# An antibody Fv against a Nocardia DUF7683 protein

The target is a DUF7683 domain-containing protein from Nocardia, possibly just one domain of it.

Target: MRLVVTVFDNASAGLVEEVDVTAVGHESAAELLGVPFENLVYVQPLNSEQVSEISRRTGIALTVDTDKRSYFLEGQAEFPGETWPPVDADE

Starting design: VH: EVQLQQSGTVLARPGASVKMSCEASGYTFTNDFMHWLKKRPGQGLEWIGTIFAGIGITSYNQRFKGKAKLTAVTSTSTAYMELSSLTNEDSAVYYCTRKPKSSGPPFAFAYWGQGTTLTVSS VL: DIQMTQTTSSLSASLGDRVTISCRASQDALHFLTWYQQKPDGTVKLLIYYASKLASGVPSRFSGSGSGTDYSLTISNLEQEDVANYFCQQGLSPPITFGGGTKLEIK

A model of the two together, with the target as the first chain:
């Protein structure tokens, strides 16, 4: 299971950024969010401290501006090198 | 090329248990979630739960805890759902579904099985 | 639980019309709102994800909008192939929940 931070612009409601943070570790992420491990299946709202801690643990730069942006942690499928959205080509 | 082939129609008695299957092909089964949905006539879909097939981690809708049990067999790329203590409320069409490939939202279902009809006669 | 409500169960419109289908969440869905098209043969197609992002291969006459508790699917320049059931889904809060659907017909 990949862990991804998704970032939305509060004004436009548009997706700004998706960042793979799987390196934070699944147990580490559950502990940081204070949720049971199985809840990583769901979208988890992140506060500024949690975003900063994920950035610190992974070494990945995440700009924190909760006045303008909303941050979430999502569990995703492990298909590296594939792009979203899906291609309608399985026929 | 992604295909989800579900097991056939099931007729069951109240109090019984049933196990239905969803055989997956065209993707890496072990690296993805499989979701299960319930559709009763005249009602919206209900989400039952999900399993990450390779490691067997499950999450259930609270309404289906104790009713549904999700499992996966990686050697055959097959997900299973067992429903127990059947009542007529369990009569429905059940779907297995999968989100799109990588980097998409976890609950955007793009690939659907054909459905399994369960009829529980009282 | 977040309840999803589509108050319009059926809708009739003419070819070339612009139609809007509404979906209301009982609480803020925070962009995690998905729209599906179910054809009469039962096949389901993902149309819109993250409230407004168009899925691959979906015609640009489909668009999604809204935020908070109120969301909409808009079909511009309605075509005969758009005859279907349209339903929304929230993906933010467990359990994942769906709207009851809006059946679109061409008159």

Structures and binding outcomes here are computed, not measured. Each chain is numbered sequentially.

The heavy chain starts against target M1, F37, V41, Y42 and the stretch from E74 to F79. The light chain covers target F8, L15, V43 and F72. Each trial is built on, and compared with, the best design so far.

## Trial 1: heavy N31→Y, light L92→P

Problem: What do a CDR-H1 tyrosine and a CDR-L3 proline do?

Solution: Predicted binding is about unchanged, and neither is kept. Heavy Y31 retains the backbone hydrogen bond to target E78 and adds packing on F79 and P80. Light P92, like the leucine, only grazes the target. The pose shifts without evident benefit.

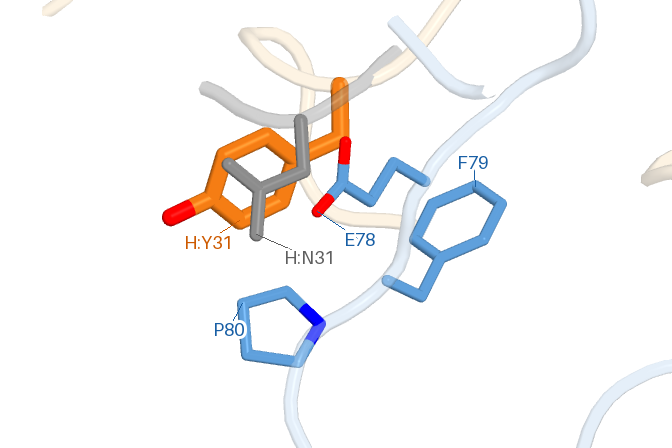
Heavy N31→Y by target E78, F79 and P80, with old side chains gray, new ones orange and target residues blue. In every panel, a dashed line is a polar contact in that particular model; a bond that most other predictions lack is treated as absent in the text.

## Trial 2: heavy S59→D, light P94→L

Problem: How do a CDR-H2 aspartate and a CDR-L3 leucine fare?

Solution: Predicted affinity falls, and no reliable pose emerges. Heavy S59 lies near target E38, which might repel aspartate, while light P94 rests on target Y42. Either substitution could be responsible.

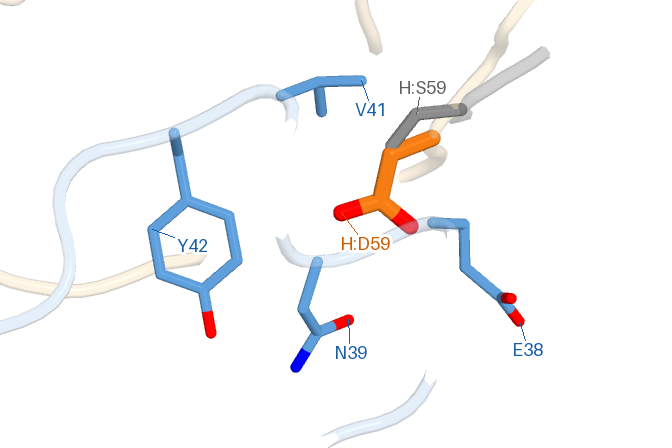
Heavy S59→D near target E38, N39, V41 and Y42.

## Trial 3: heavy N31→D, light Y50→L

Problem: What follows from a CDR-H1 aspartate and a CDR-L2 leucine?

Solution: Predicted binding is far weaker, and the pose is uncertain. Light Y50 packs on target F8 and L15 and hydrogen-bonds to E74, a bond leucine cannot make. Heavy D31 may also clash electrostatically with target E78.

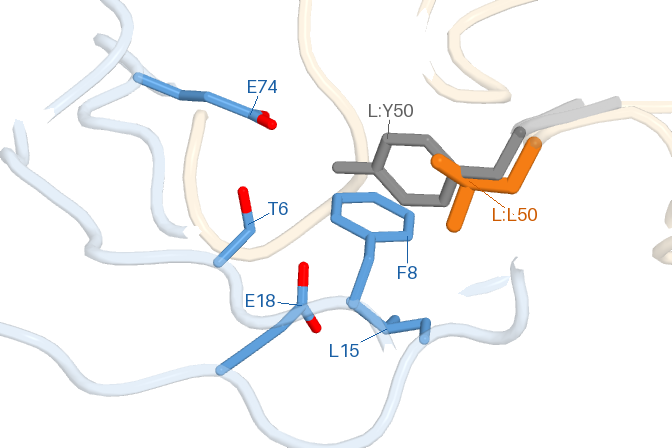
Light Y50→L, laid onto the earlier pose, near target T6, F8, L15, E18 and E74.

## Trial 4: heavy P105→H, heavy P106→Y

Problem: What happens when two CDR-H3 prolines become aromatic?

Solution: Predicted affinity holds about level, and the starting design stays. In a shifted pose, heavy Y106 keeps the proline's contact with target E74, adds F8 and V43, and hydrogen-bonds to T6. However, heavy position 105 leaves target W84 and heavy F52 leaves E78, perhaps offsetting the gains.

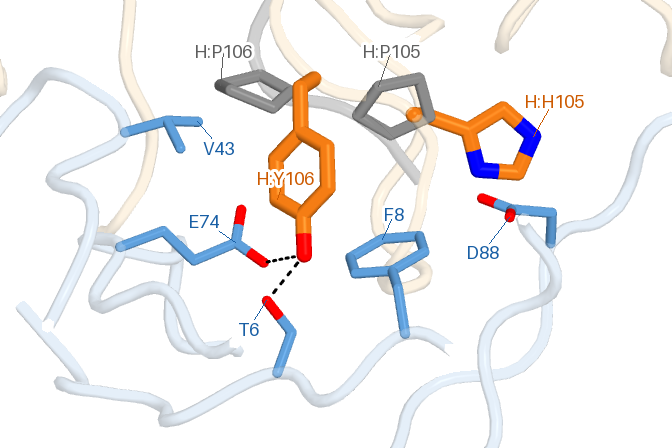
Heavy P105→H and P106→Y by target T6, F8, V43, E74 and D88, with the old binder laid onto the new pose.

## Trial 5: heavy P105→Y, heavy P106→A

Problem: What if those prolines become tyrosine and alanine?

Solution: The pair is predicted to improve binding and is carried forward. Heavy A106 packs on target V43 instead of E74, while heavy Y105 leaves W84 and merely brushes D90. The pose shifts, and heavy S103 and Y111 gain hydrogen bonds to target Q76 and D90. Since the previous trial also removes both prolines, their replacements probably matter.

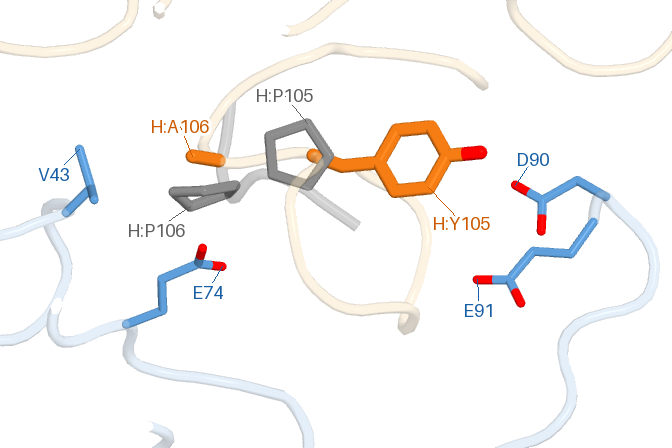
Heavy P105→Y and P106→A by target V43, E74, D90 and E91, with the old binder laid onto the new pose.

## Trial 6: heavy K101→R, heavy S103→T

Problem: How do two conservative CDR-H3 substitutions fare?

Solution: The modelled interaction gets weaker, so both are dropped. Heavy R101 trades packing on target A77 for F79 and forms salt bridges with E82 and D90. Heavy T103 keeps serine's hydrogen bonds to target E18 and Q76 and adds packing on T6 and L15. These richer contacts do not explain the loss.

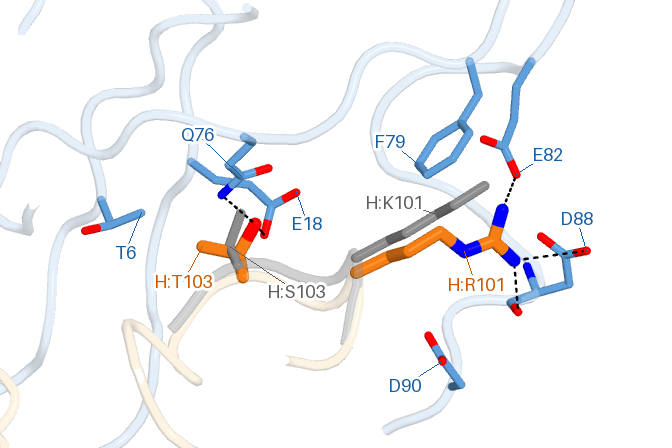
Heavy K101→R and S103→T among target T6, E18, Q76, F79, E82, D88 and D90.

## Trial 7: heavy T30→R, light Y50→E

Problem: What do a CDR-H1 arginine and a CDR-L2 glutamate bring?

Solution: Predicted affinity falls sharply, with no trustworthy pose. Heavy T30 has no lasting target contact, whereas light Y50 packs on target F8 and A13. Replacing that ring with a charge is the likelier cause, though it is not tested alone.

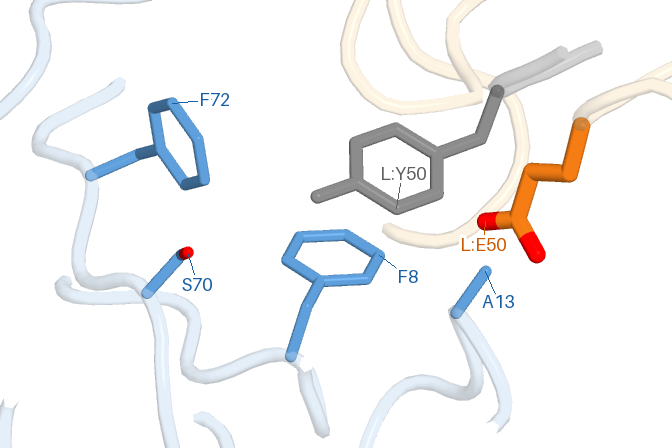
Light Y50→E near target F8, A13, S70 and F72.

## Trial 8: heavy T58→I, light K53→R

Problem: What comes of a CDR-H2 isoleucine and a CDR-L2 arginine?

Solution: Predicted binding is much stronger, and both are kept. Light K53 only skims the target, but R53 packs on target F8 and hydrogen-bonds to the A13 backbone, as suits its flat, hydrogen-donating guanidinium group. Heavy I58 makes no steady contact, yet its neighbours gain packing: I55 on target M1 and H26, and I57 on E38. Either substitution may contribute.

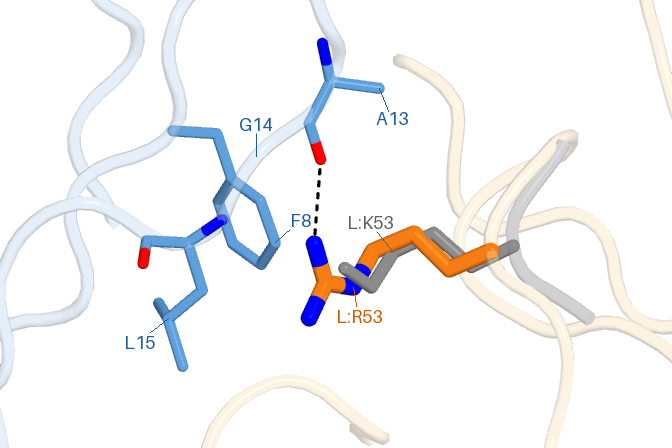
Light K53→R beside target F8, A13, G14 and L15.

## Trial 9: heavy N31→W, heavy Y105→R

Problem: How do a CDR-H1 tryptophan and a CDR-H3 arginine compare?

Solution: They are predicted to impair binding and are discarded. Heavy W31 keeps the backbone bond to target E78 and adds P80. Heavy R105 finds no stable partner, and hydrogen bonds from heavy A106 to target E74 and heavy Y111 to D88 disappear, suggesting a disturbed CDR-H3.

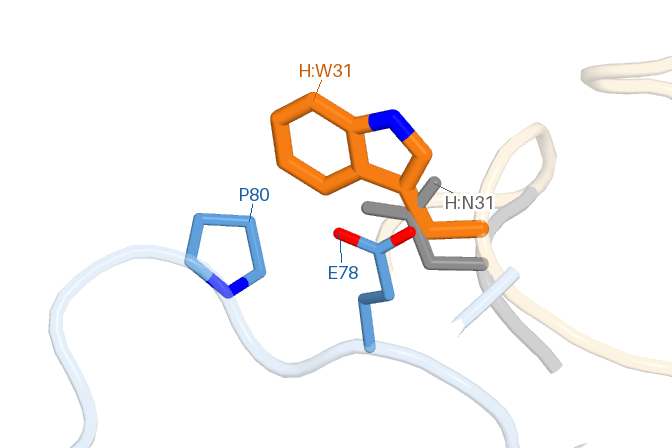
Heavy N31→W by target E78 and P80.

## Trial 10: heavy P100→G, light G91→R

Problem: What happens with a CDR-H3 glycine and a CDR-L3 arginine?

Solution: Predicted affinity falls, and neither is kept. Heavy position 100 hardly meets the target either way. Light R91 forms a salt bridge with target E74, where glycine only grazes V43. But the pose shifts and heavy K101 loses target F79, P86 and D88, possibly the price of accommodating arginine.

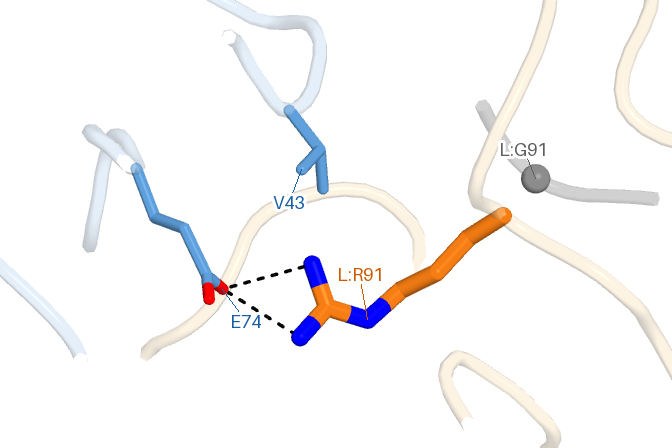
Light G91→R near target V43 and E74.

## Trial 11: heavy I55→L, heavy P100→G

Problem: What if that glycine comes with a CDR-H2 leucine?

Solution: The modelled interaction gets stronger, making this the best design so far. Heavy L55, like isoleucine, packs on target M1, H26 and F37. Heavy G100 has no steady contact but may loosen its loop: heavy S103 gains target T6 and L15, while hydrogen bonds to D88 are lost. Glycine is evidently tolerated, which casts suspicion on light R91 in the previous trial.

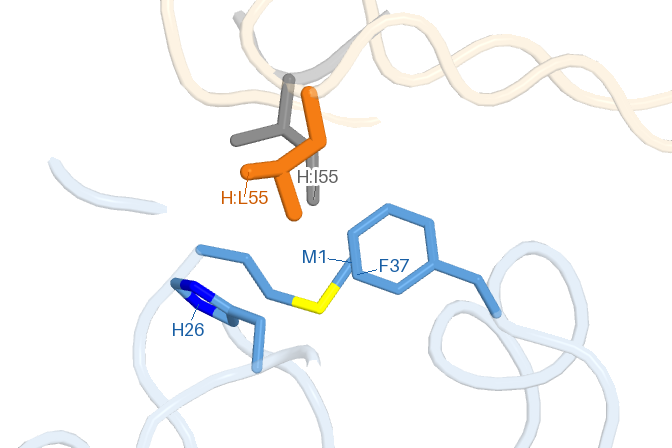
Heavy I55→L against target M1, H26 and F37.

## Trial 12: heavy D32→N, heavy K101→R

Problem: What do a CDR-H1 asparagine and a CDR-H3 arginine do?

Solution: Predicted binding is weaker, so both are dropped. Heavy N32 still packs on target A77 and F79, and heavy R101 keeps F79, P86 and the E82 salt bridge. The contacts offer no explanation, although R101 also features in the setback of trial 6.

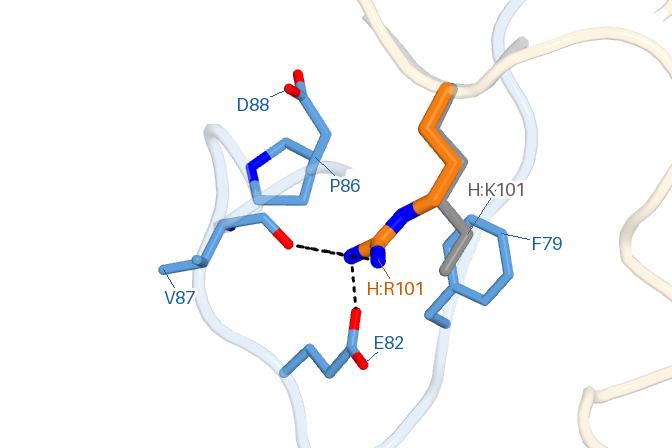
Heavy K101→R near target F79, E82, P86, V87 and D88.

## Trial 13: light Y50→W, light R53→K

Problem: What follows from a larger ring and a return to lysine in CDR-L2?

Solution: Predicted affinity drops steeply, and the pair is rejected. Light W50 keeps target F8 and hydrogen-bonds to the A13 backbone but loses F72. Light K53 gives up arginine's by now faint contacts. Tyrosine may fit this patch best, though undoing R53 could also matter.

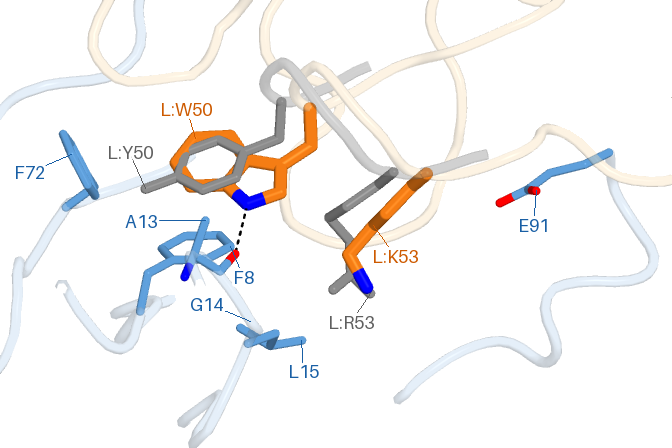
Light Y50→W and R53→K near target F8, A13, G14, L15, F72 and E91.

## Trial 14: heavy I57→R, heavy K101→W

Problem: What if CDR-H2 gains a charge while CDR-H3 loses one?

Solution: The modelled interaction gets far weaker, and neither stays. Heavy R57 forms a salt bridge with target E38 but loses isoleucine's packing on V41. Heavy W101 packs broadly but cannot form lysine's salt bridge with target E82. The pose shifts, and heavy N31 loses its backbone bond to target E78. Each loss may contribute.

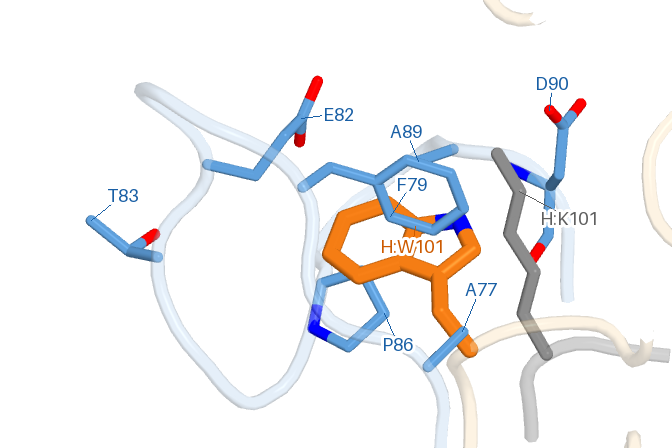
Heavy K101→W among target A77, F79, E82, T83, P86, A89 and D90.

## Trial 15: heavy F33→I, heavy S102→K

Problem: How do a CDR-H1 isoleucine and a CDR-H3 lysine fare?

Solution: The pair is predicted to impair binding and is dropped. Heavy F33 spans target M1, V41, G75 and Q76, whereas I33 reaches only V41, and heavy N31's backbone bond to E78 is lost. Heavy K102, like serine, makes only glancing contacts, so the missing ring is the likelier cause.

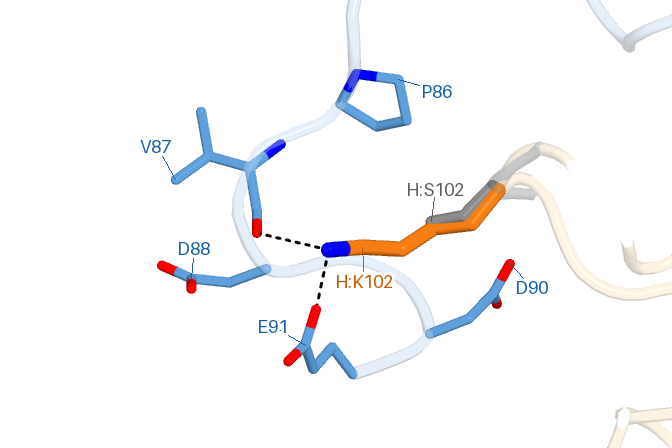
Heavy S102→K near target P86, V87, D88, D90 and E91.

## The resulting design

The best design overall comes from trial 11 and is predicted to bind far more strongly than the start, with a confidently modelled interface. It carries heavy I55→L, T58→I, P100→G, P105→Y and P106→A, plus light K53→R.

Final design: VH: EVQLQQSGTVLARPGASVKMSCEASGYTFTNDFMHWLKKRPGQGLEWIGTIFAGLGIISYNQRFKGKAKLTAVTSTSTAYMELSSLTNEDSAVYYCTRKGKSSGYAFAFAYWGQGTTLTVSS VL: DIQMTQTTSSLSASLGDRVTISCRASQDALHFLTWYQQKPDGTVKLLIYYASRLASGVPSRFSGSGSGTDYSLTISNLEQEDVANYFCQQGLSPPITFGGGTKLEIK

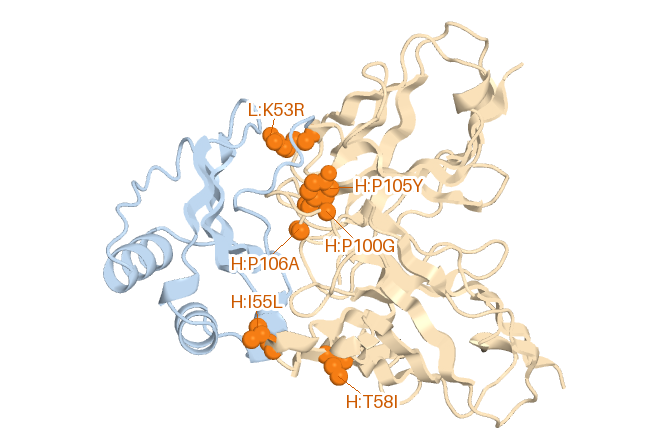
The final complex, with target pale blue, binder pale orange and side chains that differ from the start as orange spheres.

## What this target wants

Because substitutions come in pairs, preferences at single positions are inferences. The predictions favor aromatic side chains at heavy 33, over target M1, V41, G75 and Q76, and at light 50, where tyrosine covers target F8, A13 and F72. They favor aliphatic ones at heavy 55 and 57, against target F37 and its neighbours, and a small one at heavy 106, on target V43. Heavy W47, heavy F107 and light P94 surround target Y42.

The favored polar contacts are heavy K101 with target E82, heavy S103 with E18 and Q76, and heavy N31's backbone with E78. Light R53 and heavy I58 are worth keeping together, despite little final contact.

The predictions disfavor replacing light Y50 or heavy K101, shrinking heavy F33, and possibly placing aspartate near target E38 or E78. They also discourage adding arginine simply to meet the target's acids: new salt bridges from heavy 57, heavy 101 and light 91 each accompany weaker predicted binding.